A nanobody against a polymerase beta nucleotidyltransferase domain

The starting design was a 126-residue nanobody that laid its CDR3 along a strand of the target, a polymerase beta nucleotidyltransferase domain-containing protein from Pseudomonadota. All structures and binding effects described here were computed, and none were measured.

Target sequence: MSEQQLALIHNILATWLPAHEVRLFGSRARGTSKPYSDLDLVIMGETPTTLTTMGQLHEAFANSDLPWRVDLVDWASTSPDFRAHIANHSVQLPTPKTL

Starting design: QVQLQESGGGLVQAGGSLRLSCAASGNTGGINDMGWYRQAPGKERELVASITVVGVTDYADSVKGRFTISRDNAKNTVYLQMNSLKPEDTAVYYCAAGRNIIRLTGPIREEDFNYWGQGTQVTVSS

With residues numbered sequentially along each chain, binder I102 and L104 made backbone hydrogen bonds to target L72 and V70. At one end of this stretch, binder N100 and I101 met target F82. At the other, binder L104 and T105 rested against helical target residues around F61. CDR2 touched target M54 and H58, while charged CDR3 side chains faced target D38, R69 and D71. Each candidate was made from, and compared with, the best design so far, called the parent sequence.

In the first candidate, L104→K appeared to compromise predicted binding severely. The leucine had nestled among target L57, H58, F61, V70 and L72, and with lysine the nanobody could not be placed reliably. This largely nonpolar site probably could not compensate for burying a charge.

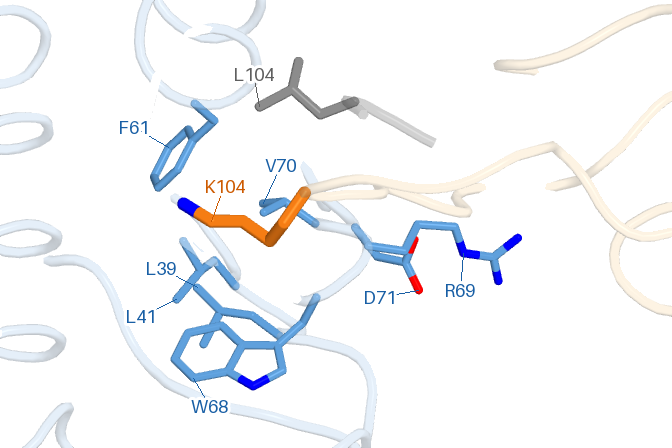
L104→K overlaid on the parent's pose, with the old side chain gray, the new one orange and target residues, including F61, W68 and V70, blue. Here and below, any dashes link polar atoms that lie close in one sampled model; the text follows the consensus of the predictions, so the two can differ.

The I102→W mutant was expected to bind less avidly than the parent sequence. Tryptophan kept the isoleucine's contacts with target M54 and L72, including the backbone hydrogen bond, and also reached L51. The contacts did not explain the decline, though the bulky ring may have fitted less comfortably.

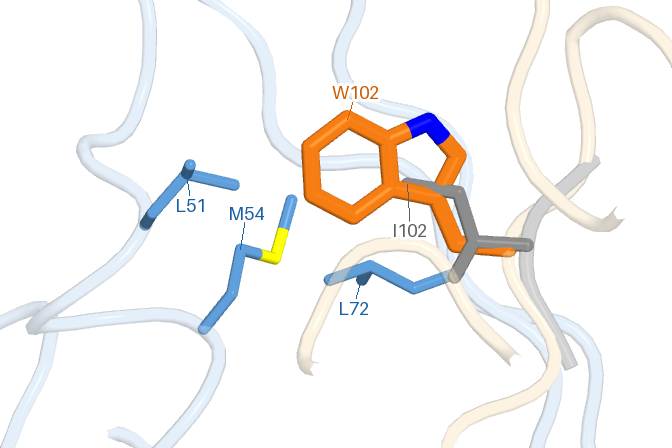
I102→W beside target L51, M54 and L72.

Introducing R109→Q in CDR3 gave no real shift in predicted binding. Glutamine lost the salt bridge to target D38 and only grazed target R69, which also lost its bonds to binder P107 and D112. Binder R103 picked up D38, perhaps in compensation. The mutation was not kept.

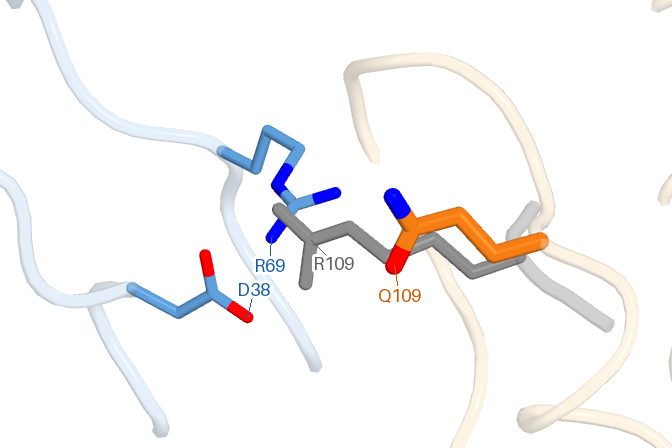
R109→Q beside target D38 and R69.

The computed effect of N100→P/T105→G on binding was a large reduction. The asparagine had lain against target T78 and F82 and hydrogen-bonded to the backbone of S79, while the threonine had covered F61 and A62. No dependable complex emerged. Proline cannot donate a hydrogen bond and glycine has no side chain, so both ends of the stretch may have loosened.

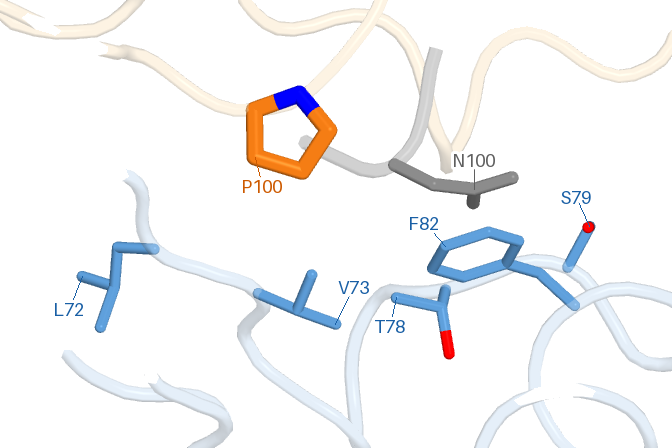
N100→P overlaid on the parent's pose, near target T78, S79 and F82.

In the modelling, N100→I/T105→G also appeared to weaken binding greatly, leaving the nanobody's position uncertain. Isoleucine offered nonpolar bulk for target F82 but no side-chain donor for S79. Because this candidate shared the glycine with the previous one, the two positions could not be judged separately.

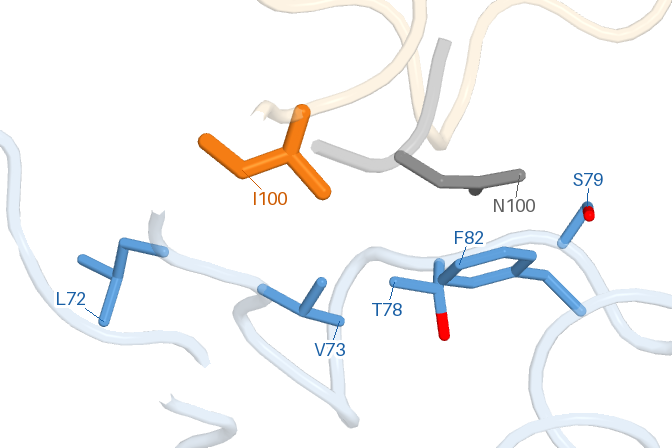
N100→I overlaid on the parent's pose, near target T78, S79 and F82.

The V54→I/T105→V mutant was predicted to bind more avidly and became the parent sequence. In CDR2, the longer isoleucine kept target M54 and reached H58. The valine gave up threonine's side-chain hydrogen bond to target V70 but packed against that residue, retaining the backbone pairing and the contacts with F61 and A62. Elsewhere, binder R103 gained a salt bridge to target D38, and binder P107 and D112 lost their bonds to target R69. Fuller nonpolar packing plausibly helped, although neither mutation was tested alone.

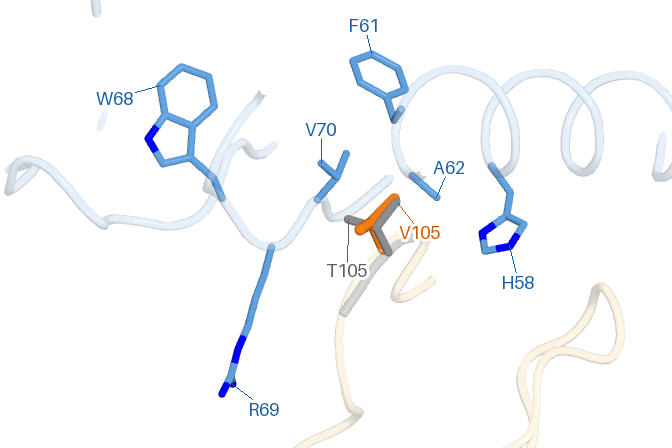
T105→V beside target F61, A62 and V70.

Making V56→Y/R103→K left predicted binding about where it was, and the parent sequence stood. The CDR2 tyrosine only brushed target H58, against which valine had rested. Lysine kept the salt bridge to target D71 but lost the one to D38, while binder P107 regained its hydrogen bond to target R69. These changes may have been minor or may have offset each other.

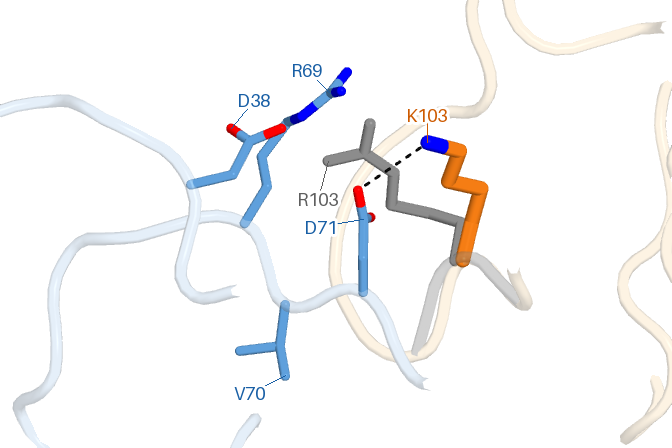
R103→K beside target D38, R69 and D71.

The modelled effect of D112→R on binding was an improvement, and the mutation was carried forward. This CDR3 aspartate no longer had a stable partner in the parent sequence, whereas arginine formed a salt bridge with target D71. Replacing an idle negative charge with a long, positive side chain probably suited this acidic part of the target.

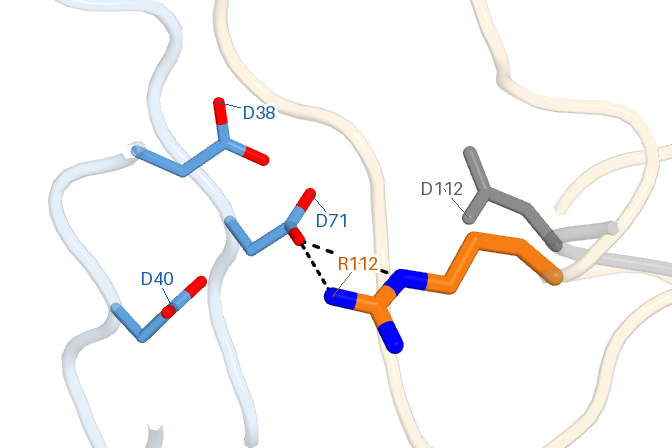
D112→R beside target D38, D40 and D71.

By the predictions, I54→S/R103→N appeared to damage binding badly, with no trustworthy placement on the target. Serine removed the nonpolar bulk that had met target M54 and H58, and asparagine removed the charge that had paired with D38 and D71. Either loss could have contributed.

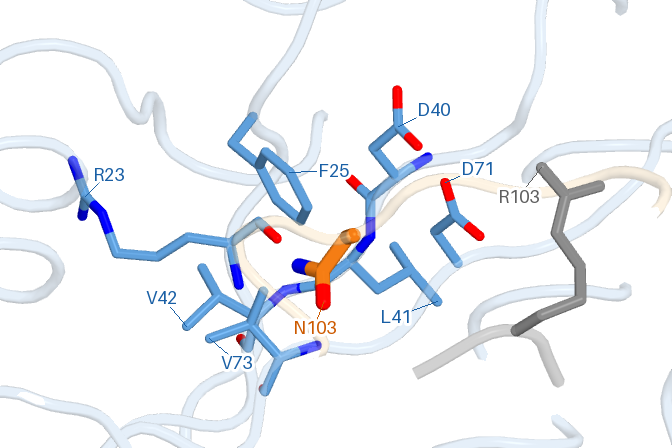
R103→N overlaid on the parent's pose, near target F25, D40 and D71.

The N100→G/V105→T mutant was expected to bind far less avidly than the parent sequence. Glycine lost the contacts with target T78, S79 and F82 and merely skimmed V73. Threonine again traded packing against target V70 for a hydrogen bond. Since the starting design had accommodated that threonine, the missing asparagine seemed the likelier main cause, though it was not isolated.

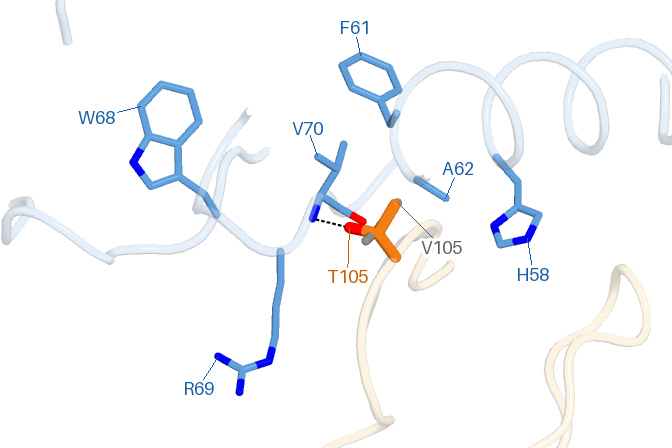
V105→T beside target F61, A62 and V70.

Introducing I101→A/R109→Y brought a steep decline in predicted binding. The isoleucine had fitted against target D71, V73 and F82, while alanine made only glancing contact with L72 and V73. Tyrosine exchanged the salt bridge to target D38 for packing and a hydrogen bond with R69. Glutamine had been tolerated at binder position 109 in an earlier parent sequence, which pointed tentatively to the space left by alanine.

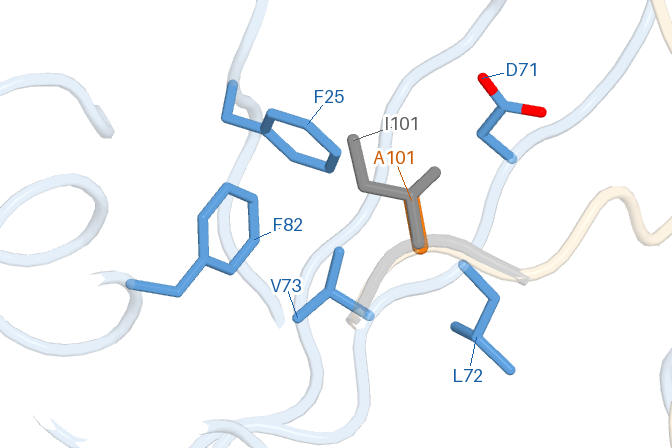
I101→A beside target D71, L72, V73 and F82.

For I54→T/I102→T, the computed effect on binding was a large reduction, and no clear binding arrangement was found. Both isoleucines had touched target M54, one from CDR2 and the other from CDR3. Threonine is similarly branched but smaller and more polar, so the pair probably covered the methionine poorly.

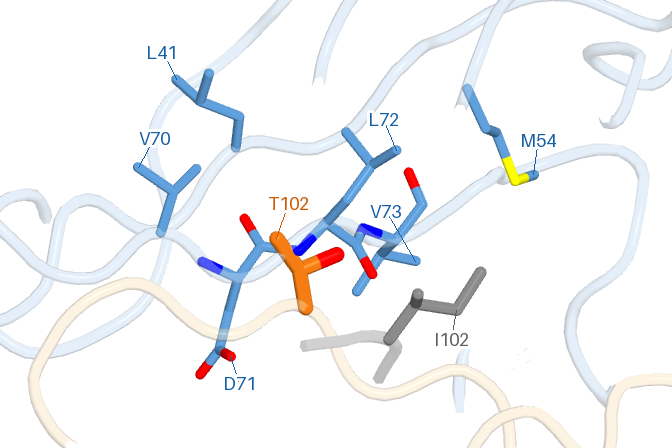
I102→T overlaid on the parent's pose, near target M54 and L72.

In the calculations, N100→L/L104→Y appeared to compromise binding heavily, and the resulting complex was too uncertain to interpret. Leucine could not reproduce asparagine's hydrogen bonds to target S79. Tyrosine may also have been too large or too polar for the space among target L57, H58, F61 and V70.

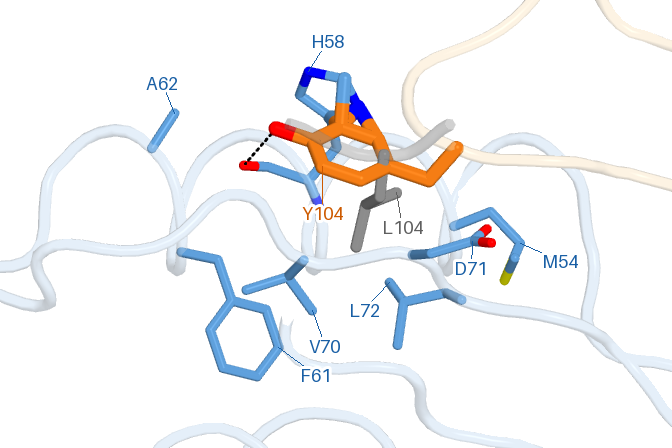
L104→Y beside target M54, H58, F61 and V70.

The V53→K/N100→L mutant was predicted to bind much less avidly and had no well-defined position on the target. In CDR2, a charged lysine replaced a valine that had leaned on target L51. In CDR3, leucine again removed the amide that bonded to target S79. Both were plausible mismatches, in opposite chemical directions.

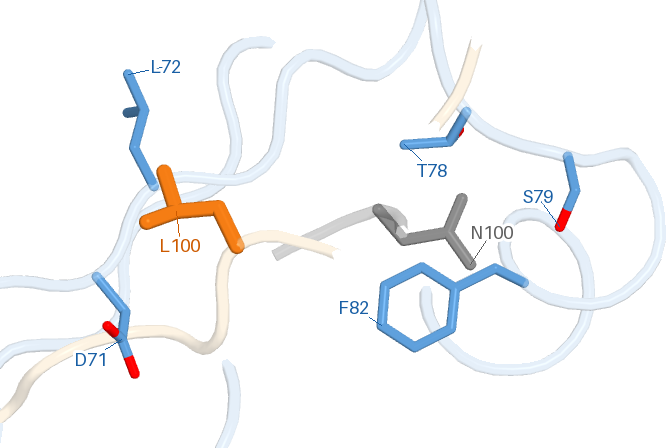
N100→L overlaid on the parent's pose, near target T78, S79 and F82.

With L104→T/R109→Y came a sharp fall in predicted binding and no reliable model of the complex. Threonine was probably too short and polar to fill the leucine's site beside target L57 and F61. Tyrosine also removed the charge paired with target D38, and as it was never tried alone, its share remained unknown.

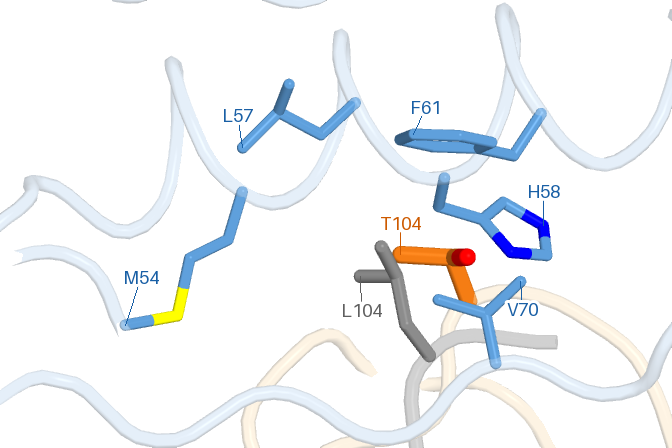
L104→T overlaid on the parent's pose, near target L57, H58, F61 and V70.

The expected effect of N100→R/I101→Y on binding, judged against the parent sequence, was a large reduction. Both original residues had contacted target F82, and two larger neighbours may have crowded that corner. The nanobody's placement was too doubtful to confirm this.

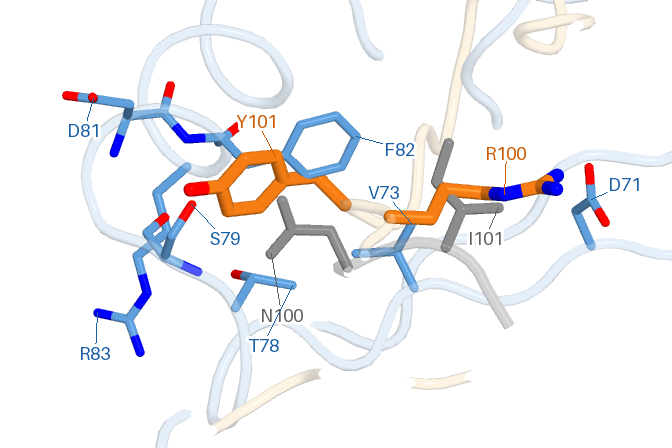
N100→R/I101→Y overlaid on the parent's pose, near target V73, T78, S79 and F82.

As modelled, V105→Q appeared to be neutral for binding and was not retained. Glutamine preserved the contacts with target F61, A62 and V70 and added a hydrogen bond to H58. Nearby, binder L104 gained contact with target M54, while binder I101 lost target V73. The new hydrogen bond may have done little more than replace bonds to water.

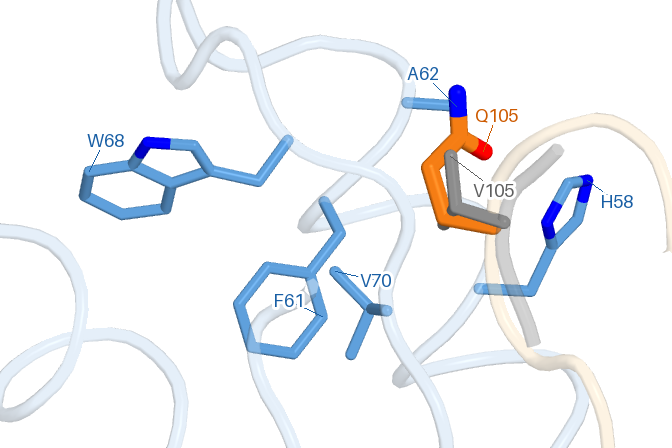
V105→Q beside target H58, F61, A62 and V70.

The G29→F/R103→T mutant was predicted to bind more avidly, and both mutations entered the parent sequence. In CDR1, glycine had made no lasting contact, whereas phenylalanine lay against target S77 and T78. Threonine surrendered the salt bridges to target D38 and D71 but hydrogen-bonded to R69, where arginine had brought two positive charges together. Binder P107 and R109 also gained contacts with target R69, and binder R109 and R112 still paired with the two aspartates. The gain could have come from the wider interface, the relief of repulsion or both.

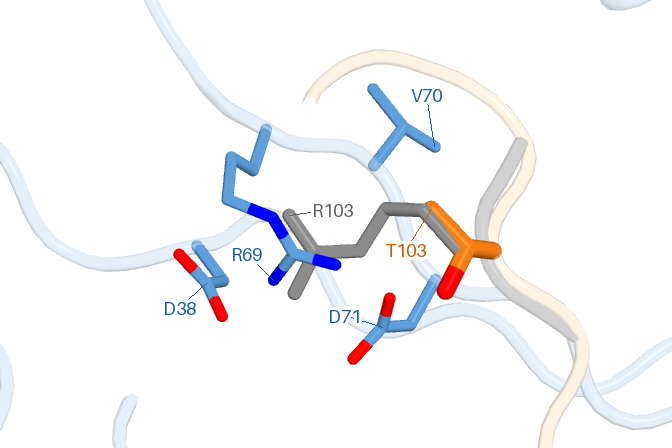
R103→T beside target D38, R69 and D71.

Introducing I54→V/N100→T produced a large decline in predicted binding, with no convincing fit to the target. Valine shortened the side chain that had reached target H58, but it had been workable in the starting design. Suspicion therefore fell more on threonine, whose hydroxyl may not have reached the backbone of target S79 as asparagine's amide had.

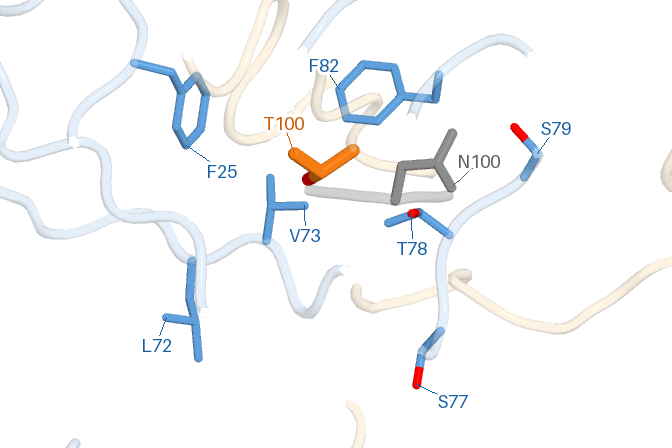
N100→T overlaid on the parent's pose, near target T78, S79 and F82.

The best design overall carried G29→F/V54→I/R103→T/T105→V/D112→R. It was predicted to bind far better than the starting design, and its interface was modelled with confidence.

Final design: QVQLQESGGGLVQAGGSLRLSCAASGNTFGINDMGWYRQAPGKERELVASITVIGVTDYADSVKGRFTISRDNAKNTVYLQMNSLKPEDTAVYYCAAGRNIITLVGPIREERFNYWGQGTQVTVSS

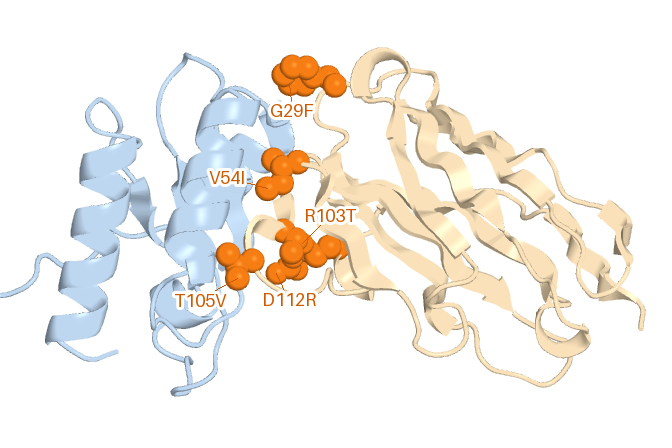
The whole final complex, with the target pale blue, the binder pale orange and the side chains that differ from the start shown as orange spheres.

The predictions favored a CDR3 paired through its backbone with target V70 and L72 and supported by medium-sized nonpolar side chains. Binder I101 lay against target F25 and F82, binder I102 against target M54 and L72, and binder L104 among target L57, H58 and F61. They also favored asparagine at binder position 100, hydrogen-bonded to target S79. Every candidate that replaced it fared far worse, although each carried a second mutation. Binder position 105 was more permissive, accepting valine and glutamine about equally.

Around that core, the preferred design placed nonpolar CDR2 residues against target L51, M54 and H58, and an aromatic residue at binder position 29 against target S77 and T78. It met target R69 with a small, neutral, polar residue at binder position 103, and target D38 and D71 with arginines at binder positions 109 and 112, the latter being the only gain traced to a single mutation. The predictions argued against lysine at binder position 104 and tryptophan at 102. On the weaker evidence of paired mutations, they also argued against glycine at 105 and against making the side chains at 53, 54, 101, 102 or 104 much smaller or more polar.